Side-chain swaps in a minibinder against a bacterial DAPG hydrolase PhiG domain-containing protein

Target sequence: MAPSGDVARQRPAQTAGMHNTLPPTHARPGPVPGSATGAHGAPAPLPIPWQPKPLSSARSGLRVLPDGRLHCWIEHATVRGVTPEMLCWWFQHLEGEITHHGVRTQRYRVWHPLDHVQVHYHARCRDGSIGPGAVLHLTEMLGADPASTVDVRSRIVRLDAGGFGHRPRVHGLPLAAMDYTFEAVPGGTRYVNSLTVGLPSAWARPLNALIRRFVFNRARGEAWLRHNVEEVGQFEHFLPQLYADEAGR

Starting binder, 66 residues: SDENVTLSISFDDDDNLIITATANGKTLTLKLSDPNGPDGAKKIDDASYKIQKFAEEYAGLEFFKD

The site is a largely hydrophobic helical stretch of the target, from Trp203 to Val215, with neighbouring loops that include Leu173, Pro174, Leu175 and Leu199. The binder meets it with two strands, a helix and its C-terminal loop. All structures and binding outcomes here are computed, and none has been measured. Each step makes one or more swaps in the best design so far, called the reference.

Step 1. Q: Does Leu7→Phe/Leu17→Lys weaken the binder's hold on the target? A: Yes, the predicted hold is reduced. In the starting design, these strand leucines rest against target Leu207 and Leu210 respectively. The variant cannot be placed reliably, so its contacts are unknown. A rigid ring at 7 or a charge beside target Leu210 could be responsible, but the pair does not separate them. Neither swap is kept.

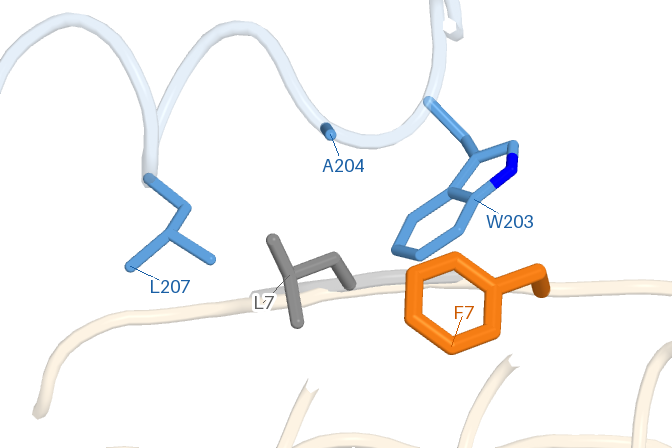
Leu7→Phe laid onto the earlier pose near target Trp203, Ala204 and Leu207, with the old side chain gray, the new one orange and target residues blue. Only one of the repeated predictions is pictured each time, with dashes for its possible hydrogen bonds; some don't hold up in repeat predictions, and the text doesn't count them.

Step 2. Q: Does Tyr49→Asn damage binding? A: It does; predicted binding suffers. Tyr49, on the binder's helix, lies against Gly172 in a target loop, and the variant's position is uncertain. Glycine leaves backbone exposed for a flat ring to cover, which a short, polar asparagine probably does less well. Tyr49 stays.

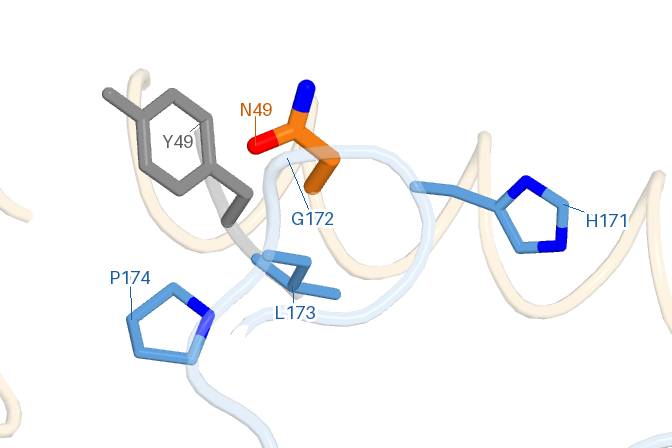
Tyr49→Asn with target His171, Gly172, Leu173 and Pro174.

Step 3. Q: How does Val5→Phe compare with the reference in affinity? A: It is predicted to fall short. Val5, on the binder's first strand, touches target Trp203. Although aromatic rings often pair well, phenylalanine here yields no trustworthy arrangement of the complex, perhaps because the space suits only a compact side chain. Val5 stays.

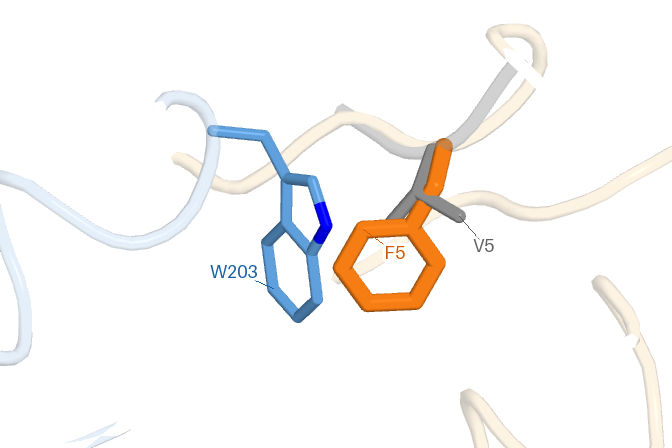
Val5→Phe laid onto the earlier pose beside target Trp203.

Step 4. Q: Does Pro35→Arg/Ile44→Met give better affinity than the reference has? A: No, the computed affinity is poorer. Binder Pro35 only grazes target Phe214 from a loop, while Ile44 on the helix sits among target Ile211, Phe214 and Val215. The new contacts cannot be read with confidence. Losing proline may loosen the loop, or methionine may fit less snugly than branched isoleucine. Both swaps are dropped.

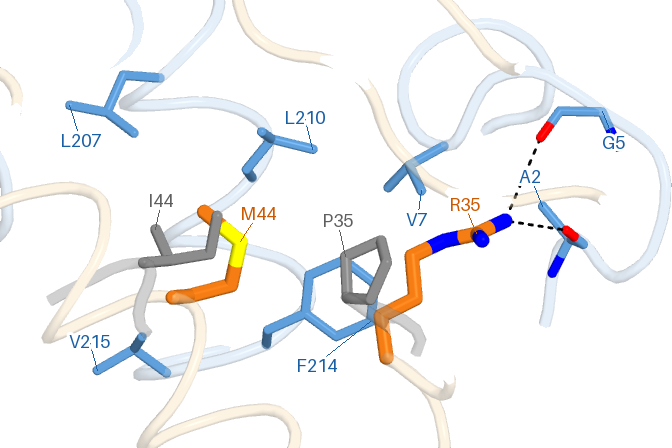
Pro35→Arg/Ile44→Met with target residues including Leu207, Leu210, Phe214 and Val215.

Step 5. Q: Is Leu7→Met/Ile9→Val beneficial, detrimental or neutral? A: Beneficial, by a large predicted margin. Where Leu7 reaches only target Leu207, Met7 also meets Trp203, Ala204 and Pro206. The smaller Val9 keeps isoleucine's contacts with target Pro206 and Leu210, and binder Phe64 picks up target Pro200. Flexible methionine plausibly follows the target helix more closely, though neither swap is tested alone. Both enter the reference.

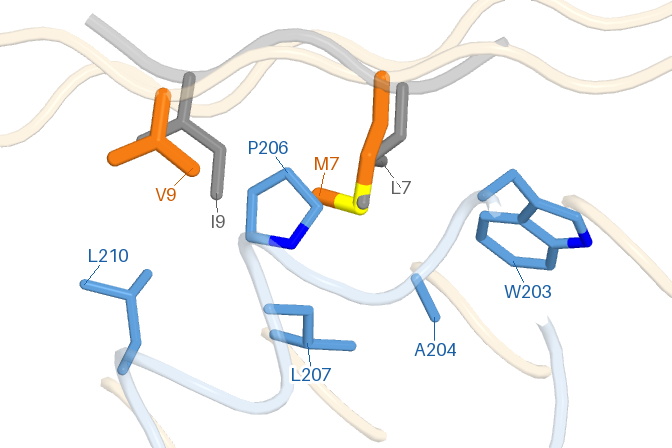
Leu7→Met/Ile9→Val with target Trp203, Ala204, Pro206, Leu207 and Leu210.

Step 6. Q: Does Asp46→Tyr/Ser48→Asp reduce how well the binder holds on? A: Yes, the modelled hold is much weaker. Tyr46 settles against target His171, which Asp46 only brushes. However, Ser48 touches target Leu175 and Leu207, and Asp48 retains only Leu207. The binder shifts, and its Met7 loses target Ala204. A carboxylate among leucines is a likely cost, although the tyrosine may contribute. The reference stands.

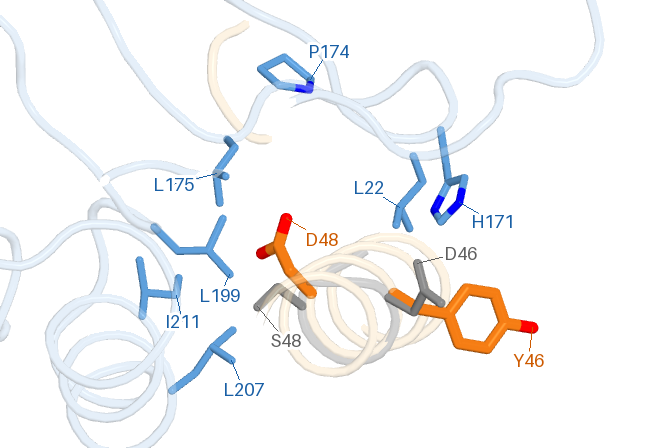
Asp46→Tyr/Ser48→Asp with target residues including His171, Leu175 and Leu207.

Step 7. Q: Is binding harmed by Ser48→Tyr? A: It is; computed binding suffers. Tyrosine keeps target Leu175 and Leu207, adds Gly198, Leu199 and Ile211, and hydrogen-bonds to the backbone of target Pro174. These richer contacts do not explain the result. One possibility is that so large a ring strains a closely fitted spot. Ser48 stays.

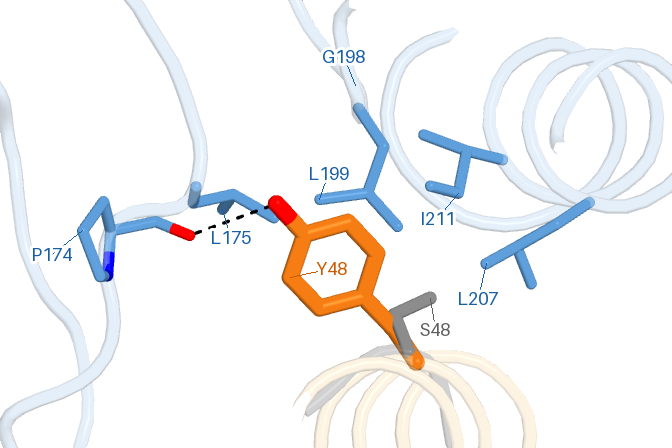
Ser48→Tyr with target Pro174, Leu175, Gly198, Leu199, Leu207 and Ile211.

Step 8. Q: How does the affinity of Phe63→Lys compare with that of the reference? A: It falls short in the prediction. Phe63, in the binder's terminal loop, covers target Leu199, Pro200 and Trp203. Lysine finds no lasting partner, and the binder docks differently. This suggests that the ring helps anchor the loop on a nonpolar patch with little to offer a charge. Phe63 stays.

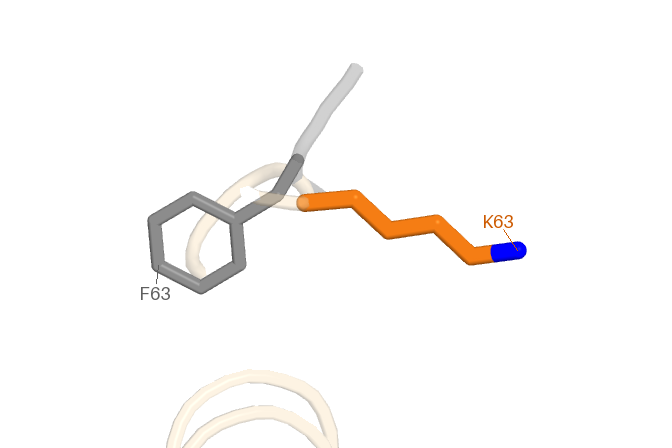
Phe63→Lys with the old binder laid onto the new pose and no target residue near enough to draw.

Step 9. Q: Does Ile19→Trp improve on the reference's affinity? A: No, the expected affinity is far poorer. Ile19, on the binder's second strand, contacts target Leu210, and with tryptophan no dependable placement emerges. The bulky indole may crowd the interface or disturb the binder's own fold. Ile19 stays.

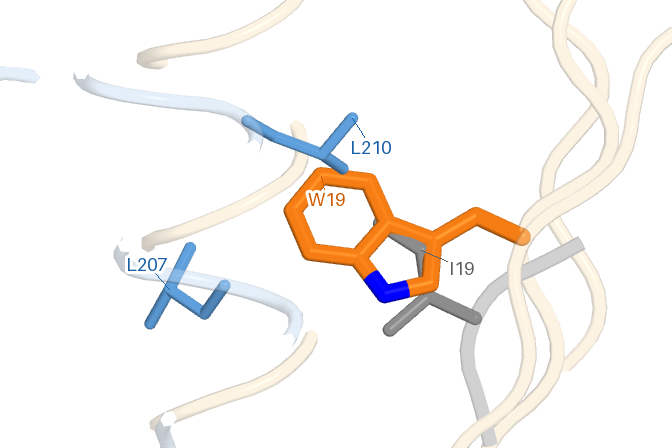
Ile19→Trp with target Leu207 and Leu210.

Step 10. Q: Which label fits Val9→Met/Tyr49→Thr: beneficial, detrimental or neutral? A: Detrimental, and strongly so in the prediction. Binder Val9 fits against target Pro206 and Leu210, while Tyr49 now only skims target His171 and Gly172. How the variant sits is unclear. Methionine may be too long for position 9, and step 2 suggests that losing the tyrosine has its own cost. Neither swap is kept.

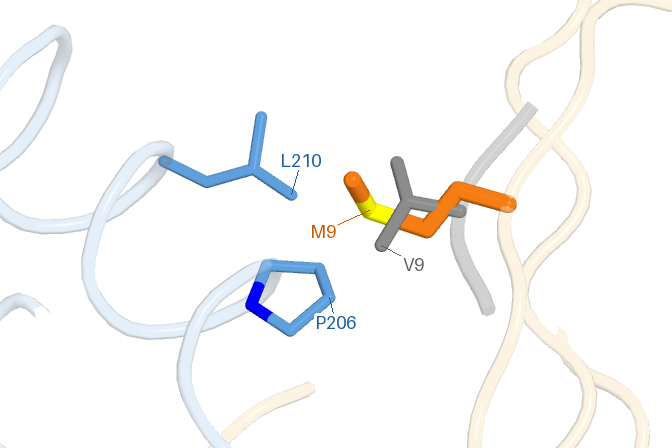
Val9→Met with target Pro206 and Leu210.

Step 11. Q: Does Ile51→Val loosen the binder's hold? A: Yes, the computed hold is reduced. Either residue reaches target Trp203 and Leu207 from the binder's helix, but with valine, binder Met7 loses target Ala204. Removing a methylene group probably leaves this hydrophobic cluster less well filled. Ile51 stays.

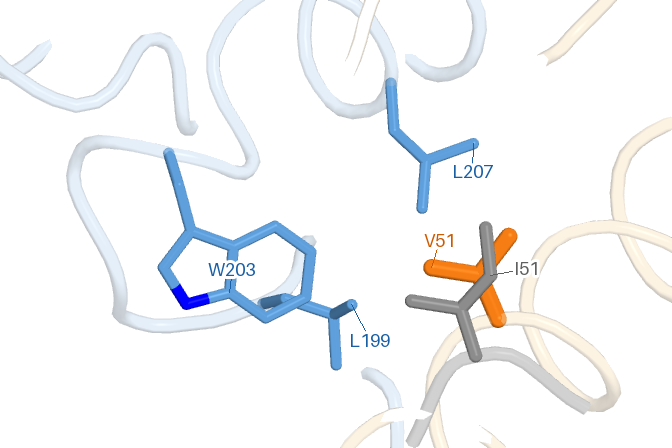
Ile51→Val with target Leu199, Trp203 and Leu207.

Step 12. Q: Does Asp45→Leu damage binding? A: It doesn't; predicted binding improves. Binder Asp45 puts a charge against nonpolar target Leu173 and Val215. Leucine, similar in shape, keeps both and adds target Val170, probably sparing the cost of stripping water from a carboxylate. In the binder's terminal loop, Phe63 and Phe64 lose target Pro200, and Phe64 trades target Leu175 for Leu173. Leu45 joins the reference.

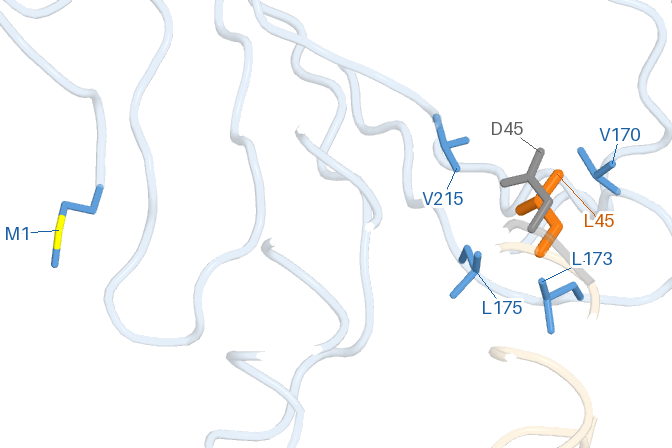
Asp45→Leu with target residues including Val170, Leu173, Leu175 and Val215.

Step 13. Q: Where does Gln52→Met stand against the reference in affinity? A: It is predicted to outperform it. Gln52, on the same face of the binder's helix as Leu45, touches only target Leu199 at this stage. Methionine retains that contact and extends to target Pro174 and Leu175. An uncharged, oily chain of similar length seems to suit these loops better than a polar amide. Met52 is carried forward.

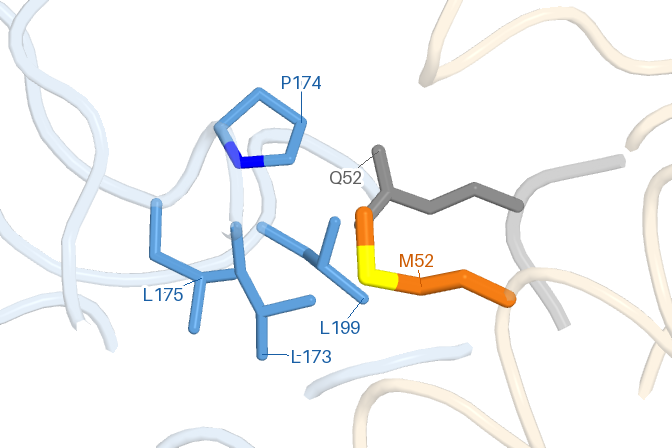
Gln52→Met with target Leu173, Pro174, Leu175 and Leu199.

Step 14. Q: Does Leu61→Val give better affinity than the reference has? A: No, the modelled affinity is about equal. Leu61 in the binder's terminal loop leans on target Trp203, whereas the shorter valine has no consistent contact. That interaction appears dispensable, perhaps because other binder residues already surround the tryptophan. The reference keeps Leu61.

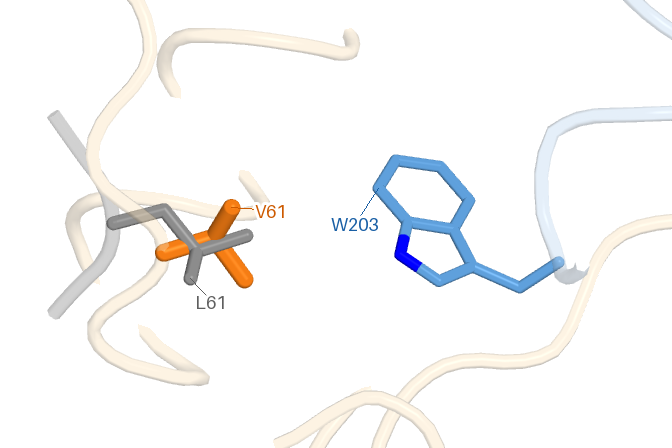
Leu61→Val with target Trp203.

Step 15. Q: Is Phe11→Leu/Leu17→Met beneficial, detrimental or neutral? A: Neutral, by prediction. Binder position 11 makes no persistent contact with the target in either form. Met17 keeps leucine's contact with target Leu210 and also reaches Phe214. Either that addition is worth little or the swap at 11 offsets it. Neither is adopted.

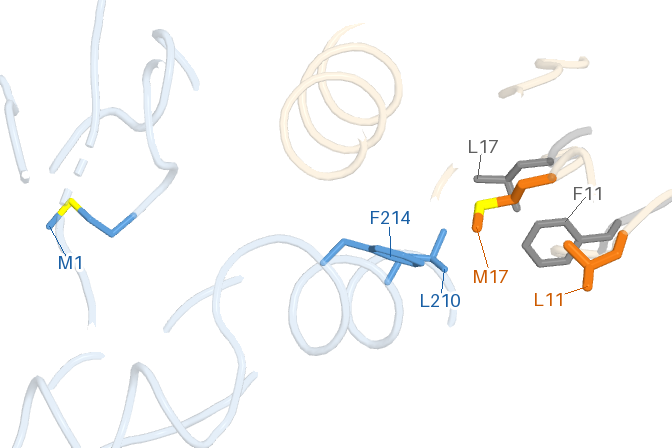
Phe11→Leu/Leu17→Met with target Met1, Leu210 and Phe214.

The best design overall carries Leu7→Met/Ile9→Val/Asp45→Leu/Gln52→Met. It is predicted to bind far better than the starting binder, and its interface is modelled with confidence.

Final sequence: SDENVTMSVSFDDDDNLIITATANGKTLTLKLSDPNGPDGAKKILDASYKIMKFAEEYAGLEFFKD

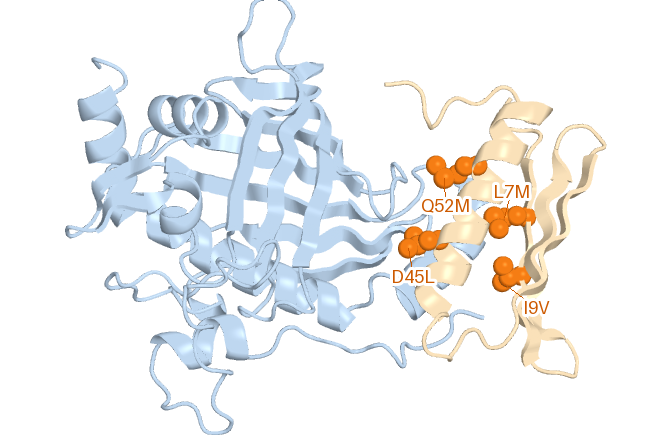
The whole final complex, with the target pale blue, the binder pale orange and side chains that differ from the start as orange spheres.

The predictions favor a closely fitted hydrophobic face made mostly of medium-sized side chains. Around target Trp203 and Leu207, they favor compact Val5, flexible Met7 paired with small Val9, isoleucine over valine at 51, and an aromatic ring over a charge at 63. Binder Leu17, Ile19 and Ile44 continue this face over target Leu210, with Ile44 extending to Val215. Toward the target's loops, the preference is for nonpolar Leu45 and Met52, with a small serine at 48 and tyrosine at 49. Binder position 61 tolerates valine, and positions 11 and 17 tolerate conservative hydrophobic swaps made together.

The predictions discourage charges against the nonpolar surface, most clearly at binder positions 45 and 63 and possibly at 17 and 48. They also discourage large rings at 5, 19 and 48, and shorter side chains at 49 and 51. Extra contacts alone are not enough: the favored side chains appear to match both the chemistry of the surface and the room it leaves.